The target is an ECF-subfamily RNA polymerase sigma-70 factor from Lachnospiraceae.

Target sequence: MLNDDELYKNYLEGNKACGDELMLRYADSLTAYLNAFLKNMEDAEDLMLETFTVILVDKPKIGEGCFRAYLYKVARHKACRLWRKKVKQSEFFAPQDDEDGENVMENVASESGQPEDEFLRGELGYTVRKCLNIIAPQYREALWLIYGTGLNYEQAAGVLGCSRKRVDNLLLNGRRALKAELAKEGITHNV

Starting minibinder sequence: MELSEEEEIKLELREILKEIRKIAKKINDPDPRIRRQAIRYFKSFYERRGWSKKSLKERLKNLL

A model of the two together, with the target as the first chain:
């Protein structure tokens, strides 16, 4: 298969099918992330489609190795806007709303393939997803970005609009919270 | 009333996603006749979209 950079380049050169292929590559993972954020599958899927649509229409310059991180950053921005419209009162704990990182992503390449990704894909992954919906939203989002999307810590920091140290703290506390919820479901030994 | 470029692209992407999901469901059907028909339909759908044969093999593998 062509990598993200090759697909996007071919799309920009007029190969419409390569844009479709990019959408199909990320549709399920991006929708799952957005659903973890919005807790509404219909809205999550619509926003995923909108995110790809905007990228394919606007044709932004995206640095080599940065397509996935750019995609999630745009999607998160749109999700934050949608969520704020629905709630109106920002007392509710929302993901961080910083959006100023325009091109920092260009310099952060991804390394993926960590073993932890496997347990989110299986039948145990269903139970983990259930528990993720119970813990604090900021922990859920950080865990999902690292383990569910394959972004590295620097890319996740860029998507979240926070420091790398903040990501480390979110993951530390998020793993503790997730472990506690899994224990309530009887999954204490294998976490 | 005419759809904007953005609205047209979004509708097309939604339709592609729906078709791929229908195919994915049938490709994993317990009946091998349904699976073979779904694979043939997927190949035709894929070729109409202008995707390469190499990409076709990889995408089919991911659906299984």
């Amino acid at each position: 298969m062509l990598n993200d950079d090759e697909l996007y380049k071919n799309y920009l050169e007029g190969n419409k099918a390569c844009g479709d292929e990019l959408m199909l590559r990320y549709a399920d993972s991006l929708t799952a992330y957005l659903n973890a954020f919005l807790k509404n599958m219909e809205d999550a899927e619509d926003l995923m489609l909108e995110t790809f649509t905007v990228i394919l229409v606007d044709k932004p310059k995206i640095g080599e190795g940065c397509f996935r991180a750019y995609l999630y950053k745009v999607a998160r921005h749109k999700a934050c806007r949608l969520w704020r419209k629905k709630v109106k009162q920002s007392e509710f704990f929302a993901p961080q709303d910083d959006e100023d990182g325009e091109n920092v992503m260009e310099n952060v390449a991804s390394e993926s393939g960590q073993p932890e990704d496997e347990f989110l894909r299986g039948e145990l992954g269903y139970t983990v997803r259930k528990c993720l919906n119970i813990i604090a939203p900021q922990y859920r989002e950080a865990l999902w970005l690292i383990y569910g999307t394959g972004l590295n810590y620097e890319q996740a920091a860029g998507v979240l609009g926070c420091s790398r140290k903040r990501v480390d703290n979110l993951l530390l506390n998020g793993r503790r919270a997730l472990k506690a919820e899994l224990a309530k479901e009887g999954i204490t030994h294998n976490v | 009333m005419e759809l904007s470029e953005e609205e047209e692209i979004k509708l097309e992407l939604r339709e592609i996603l729906k078709e791929i999901r229908k195919i994915a469901k049938k490709i994993n059907d317990p009946d091998p006749r349904i699976r073979r028909q779904a694979i043939r339909y997927f190949k035709s759908f894929y070729e109409r979209r202008g995707w390469s044969k190499k990409s076709l093999k990889e995408r089919l593998k991911n659906l299984l």

All structures, and all gains, losses and neutral effects described here, are computed estimates rather than measurements.

## Mutant 1: L13N and W51K

Binder Leu13, in helix 1, rests against target Met23, Phe52 and Leu56. Binder Trp51, in a loop, covers target Ala17, Asp20 and Leu24 and hydrogen-bonds to the Ala17 backbone. With L13N and W51K together, predicted binding is far worse than for the starting sequence, which remains the working design. No reliable binding mode emerges. Placing polar groups on two largely hydrophobic patches is the likely cause, although the two effects cannot be separated.

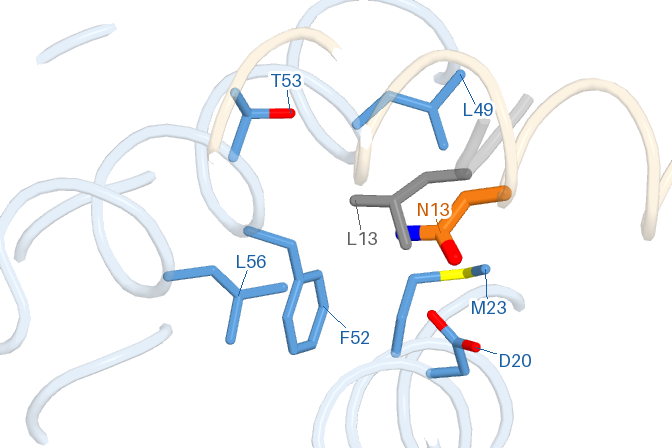
L13N overlaid on the earlier pose, with the old side chain gray, the new one orange, and target residues including Met23, Phe52 and Leu56 blue. These views use one predicted model apiece and draw its polar contacts as dashes; some don't hold up in repeat predictions, and the text doesn't count them.

## Mutant 2: E5A

E5A shortens a helix 1 glutamate that lies against target Val57. The predicted interface is about as good as that of the working design, and the mutation is not kept. Alanine only grazes Val57, suggesting that this peripheral contact contributes little.

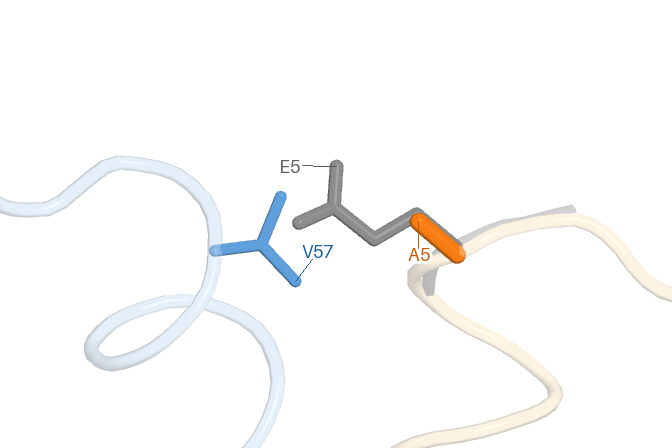
E5A beside target Val57.

## Mutant 3: R49D

R49D reverses the charge of a helix 2 arginine that forms a salt bridge with target Asp20. In the modelled complex, the change is strongly affinity-reducing and is discarded. The binder can no longer be placed with confidence, probably because an attraction to Asp20 has become a repulsion between carboxylates.

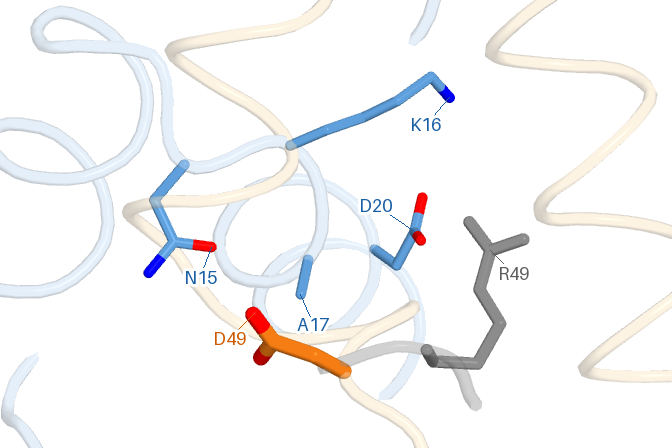
R49D overlaid on the earlier pose, near target Lys16, Ala17 and Asp20.

## Mutant 4: R14M

R14M replaces a helix 1 arginine that pairs with target Asp46 and leans on target Leu49. The mutant is predicted to bind about as well as the working design, which stays unchanged. Methionine keeps the Leu49 contact without the salt bridge, while binder Lys10 and Glu58 lose contact with target Glu50 and Met1, respectively. The arginine's long aliphatic stem may therefore matter more than its charge.

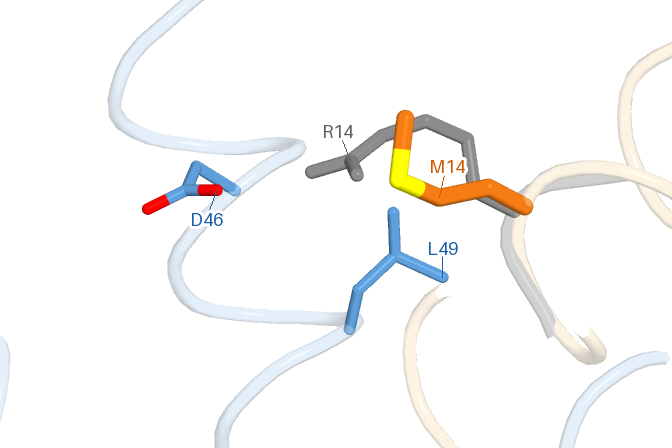
R14M with target Asp46 and Leu49.

## Mutant 5: N28R

N28R introduces a positive charge at a helix 1 position with no stable target contact. The computed interface is better than that of the working design, and N28R is carried forward. The arginine makes no lasting contact either, so the contacts do not explain the gain. Long-range attraction to the acidic binding surface is one possibility.

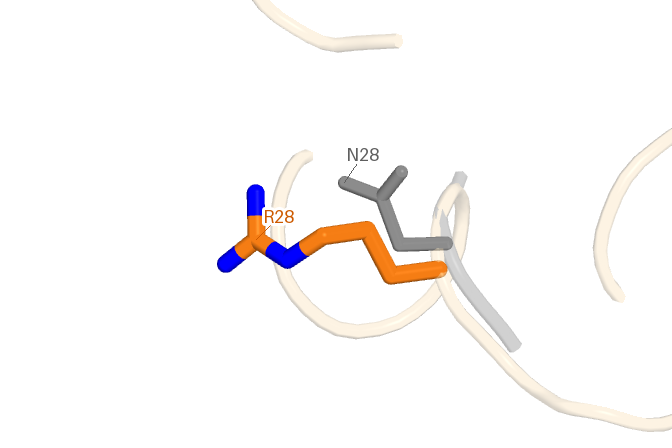
N28R, with no target residue near enough to be drawn.

## Mutant 6: E58A

E58A trims a helix 3 glutamate that touches target Met1. For the complex, this is predicted to be a roughly affinity-neutral change, and it is not adopted. Alanine scarcely reaches Met1, so this contact with the target's N terminus appears dispensable.

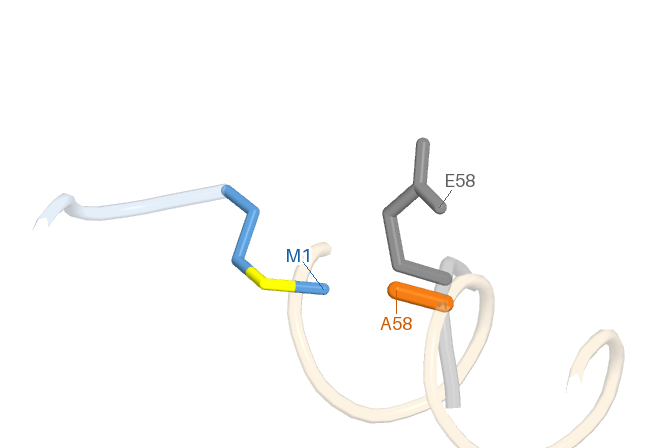
E58A beside target Met1.

## Mutant 7: R21V

R21V removes a helix 1 arginine that forms salt bridges with target Asp28 and Glu45. This mutant is expected to bind far worse than the working design and is set aside. Its position on the target is uncertain. A short, uncharged valine cannot bridge the two carboxylates, an interaction that probably anchors this part of the helix.

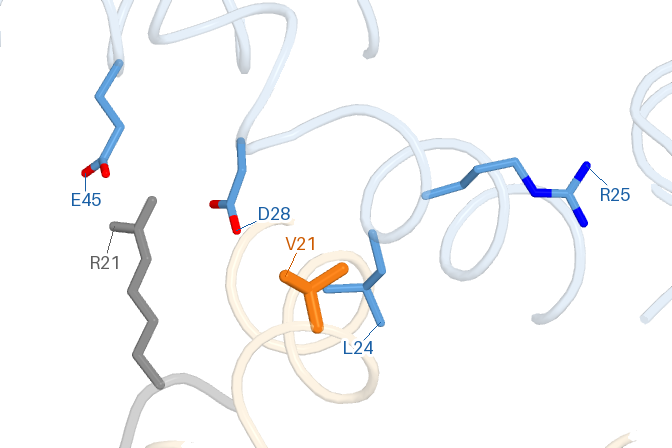
R21V overlaid on the earlier pose, with target Leu24, Arg25, Asp28 and Glu45.

## Mutant 8: G50F

G50F adds an aromatic ring at a binder loop glycine that only brushes target Ala17. The predicted interface is far poorer than that of the working design, so glycine stays. No well-defined complex is obtained. Phenylalanine may crowd the target, or the loop may need glycine's backbone freedom to position binder Arg49 and Trp51 on either side.

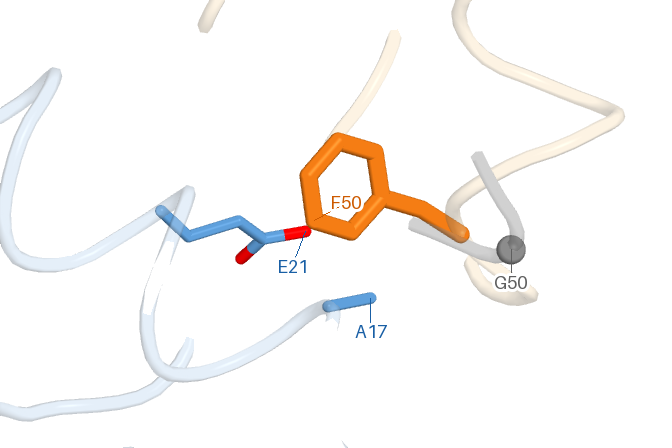
G50F overlaid on the earlier pose, near target Ala17 and Glu21.

## Mutant 9: K10Y and I20H

Both mutations lie in binder helix 1. Lys10 forms a salt bridge with target Asp46 and lies along target Leu49, Glu50 and Thr53, while Ile20 touches target Leu24. In the modelled complex, K10Y with I20H is affinity-enhancing, and both join the working design.

Binder Tyr10 hydrogen-bonds to Asp46 and retains the lysine's other contacts, and binder His20 still meets Leu24. Binder Ile9 and Tyr46 gain contacts with target Leu56 and Leu24, respectively, whereas binder Arg14 loses its salt bridge to Asp46 and binder Lys54 leaves target Met1. The tyrosine ring may offer a broader packing surface while still satisfying Asp46, but neither mutation can be credited alone.

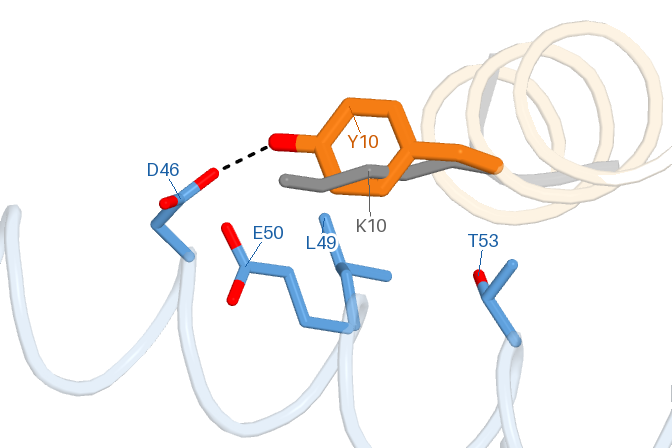
K10Y with target Asp46, Leu49, Glu50 and Thr53.

## Mutant 10: Y46F

Y46F removes the hydroxyl from the helix 2 tyrosine that now adjoins target Leu24. The mutant is predicted to bind better and becomes the working design. Phenylalanine preserves the Leu24 contact, while binder Ile9 loses one with target Val57. No new contact accounts for the gain, but a fully nonpolar ring is plausibly easier to bury beside leucine.

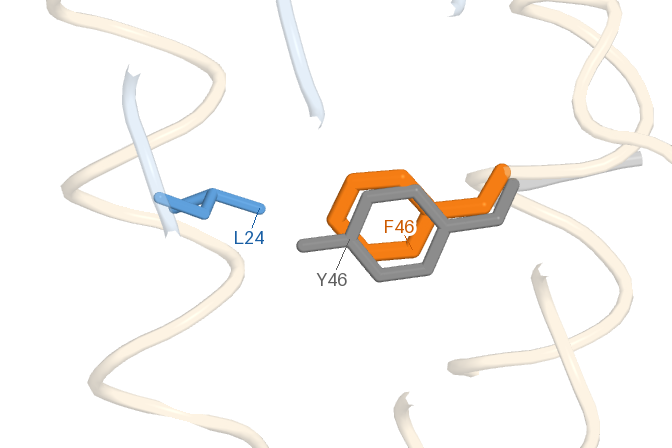
Y46F beside target Leu24.

## Mutant 11: R21P and S55K

R21P replaces the arginine bridging target Asp28 and Glu45, and S55K replaces a helix 3 serine hydrogen-bonded to target Glu21. The computed interface is far worse than that of the working design, and neither mutation is retained. There is no dependable pose to inspect. As with R21V, losing the salt bridges could suffice, and proline may also distort helix 1. The effect of S55K alone is unknown.

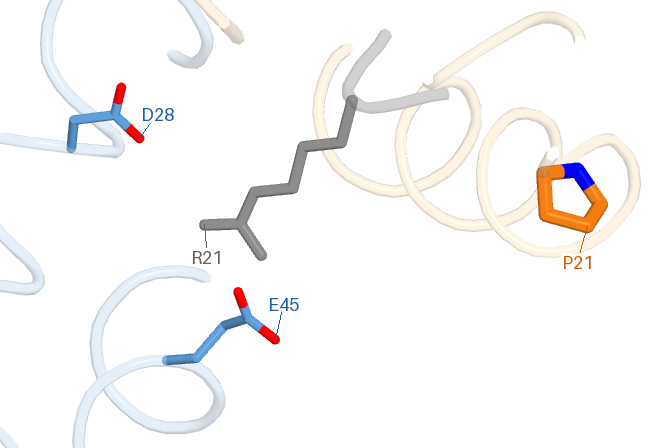
R21P overlaid on the earlier pose, with target Asp28 and Glu45.

## Mutant 12: E5D and Y10V

E5D shortens the glutamate next to target Val57, and Y10V removes the tyrosine that engages target Asp46, Leu49, Glu50 and Thr53. Together they are predicted to reduce affinity sharply, and both are dropped.

The binder shifts, and neither new residue holds a target contact. Binder Ile9 parts from target Leu56, binder Arg21 loses its salt bridge to target Asp28, and binder Trp51 loses a hydrogen bond to target Asp20. The earlier tolerance of E5A points to Y10V as the likelier cause, although aspartate need not behave like alanine.

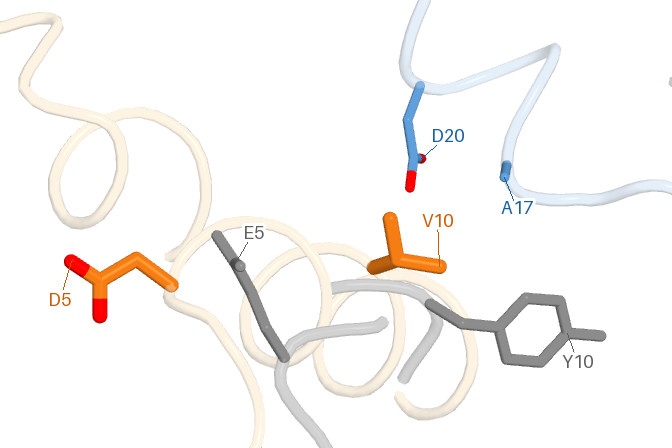
Y10V and E5D, with the old binder overlaid on the new pose and target Ala17 and Asp20 drawn.

## Mutant 13: I16E and G50F

Binder Ile16, in helix 1, sits against target Asp20, Met23 and Leu24, and binder Gly50 lies at the edge of target Ala17. With I16E and G50F, expected binding is far weaker, and the working design stands. The mutant has no convincing placement. Glutamate would seem ill suited to a hydrophobic patch bordered by aspartate, but G50F alone already causes a large predicted loss, so the cost of I16E is unresolved.

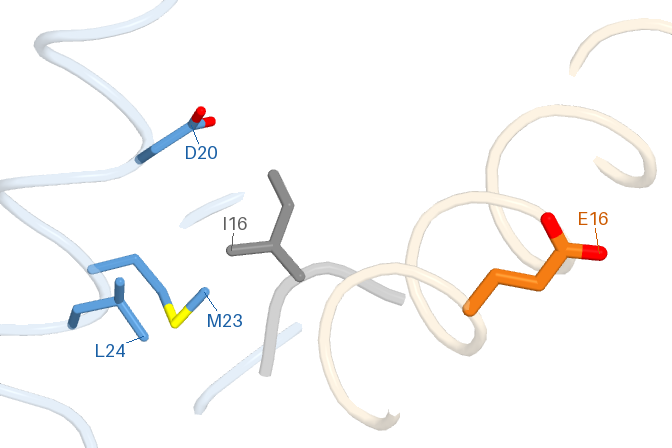
I16E overlaid on the earlier pose, with target Asp20, Met23 and Leu24.

## Mutant 14: R14N

R14N changes an arginine whose remaining contact in the working design is target Leu49. The modelled interface is far worse than that of the working design, so arginine is retained. No trustworthy complex is found. Since methionine is tolerated in an earlier background, the position probably needs a long, helix-compatible side chain to cover Leu49. Asparagine is short, polar and a weaker helix former.

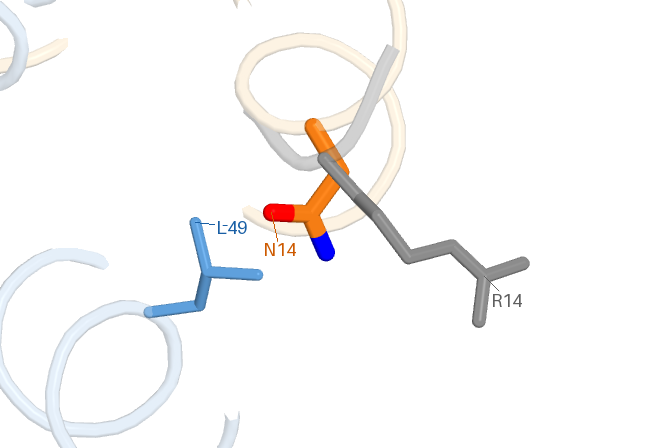
R14N overlaid on the earlier pose, beside target Leu49.

## Mutant 15: H20D

H20D puts a carboxylate where the binder's histidine meets target Leu24. For the complex, this is computed to be a strongly affinity-reducing change, and it is rejected. The aspartate has no persistent target contact and the binder moves, breaking the links from binder Ile9, Arg21 and Trp51 that are also lost in mutant 12. Isoleucine and histidine can both cover Leu24, whereas a small anion is probably costly to bury on this acidic face.

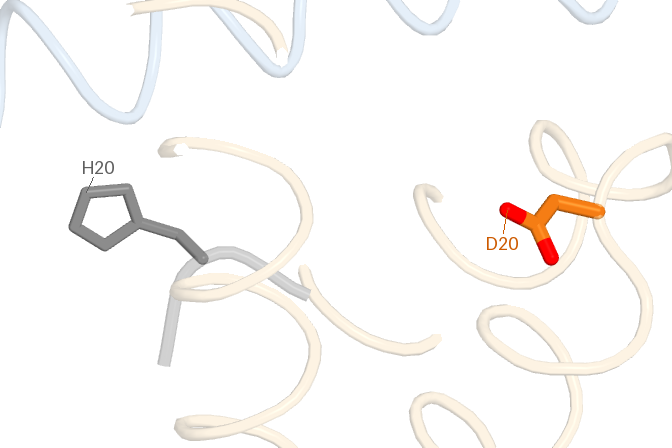
H20D, with the old binder overlaid on the new pose and no target residue close enough to draw.

## Mutant 16: N62T

N62T alters a helix 3 asparagine that makes only glancing contact with target Met1. Predicted binding is about the same, and the working design is left as it is. Threonine has no regular partner on the target, consistent with a position at the margin of the interface.

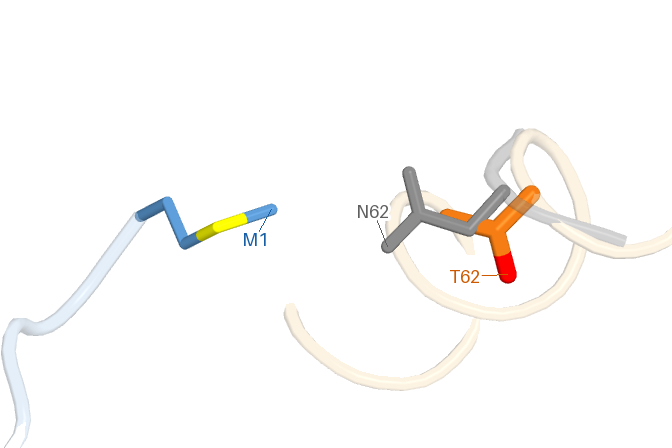
N62T with target Met1.

## Mutant 17: L13I

L13I exchanges the leucine nestled among target Met23, Phe52 and Leu56 for its isomer. The predicted interface is far weaker than that of the working design, and leucine is kept. The mutant cannot be reliably positioned. Because size and hydrophobicity hardly change, shape is the likely explanation: isoleucine branches closer to the backbone and may fit this pocket poorly.

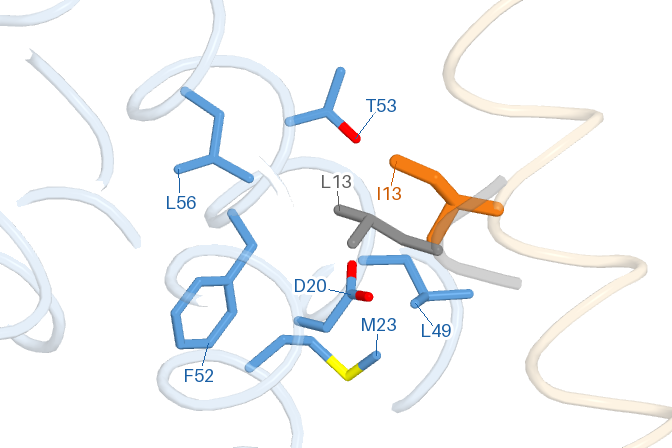
L13I overlaid on the earlier pose, with target residues including Met23, Phe52 and Leu56.

## Final design and target preferences

The best design overall carries K10Y, I20H, N28R and Y46F. Its interface is confidently modelled, and it is predicted to bind far better than the starting sequence.

Final sequence: MELSEEEEIYLELREILKEHRKIAKKIRDPDPRIRRQAIRYFKSFFERRGWSKKSLKERLKNLL

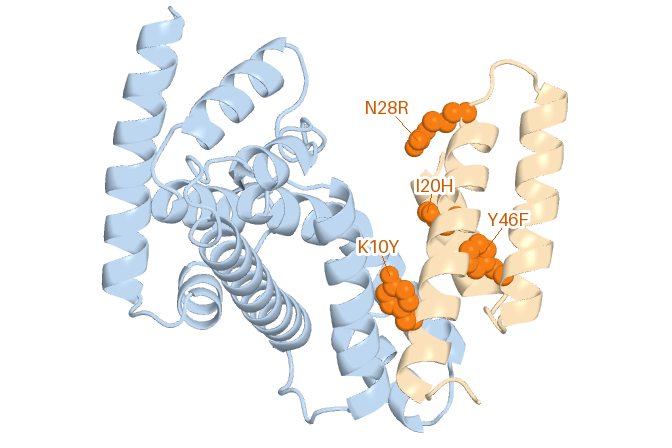
The whole final complex, with the target pale blue, the binder pale orange and the side chains that differ from the start as orange spheres.

The predictions favor a binder that covers the target's hydrophobic residues and offers positive charges or hydrogen-bond donors to the surrounding carboxylates. Binder helix 1 carries most of the interface, with leucine at position 13 for target Met23, Phe52 and Leu56, arginine at 21 for target Asp28 and Glu45, and a long side chain at 14 for target Leu49. Binder Tyr10 and His20 are favored as a pair, reaching target Asp46 and Leu24, respectively.

Around target Leu24, the predictions prefer phenylalanine to tyrosine at binder position 46. Binder Ile16 and Trp51 cover the same patch, although neither is tested alone. Arginine is favored at binder position 49, opposite target Asp20, and at 28, where it has no direct partner. Binder positions 5, 58 and 62 tolerate the single mutations tried.

The predictions argue against acidic residues at binder positions 20 and 49, a bulky replacement for Gly50, a short polar residue at 14, loss of the arginine at 21, and even the conservative exchange of leucine for isoleucine at 13.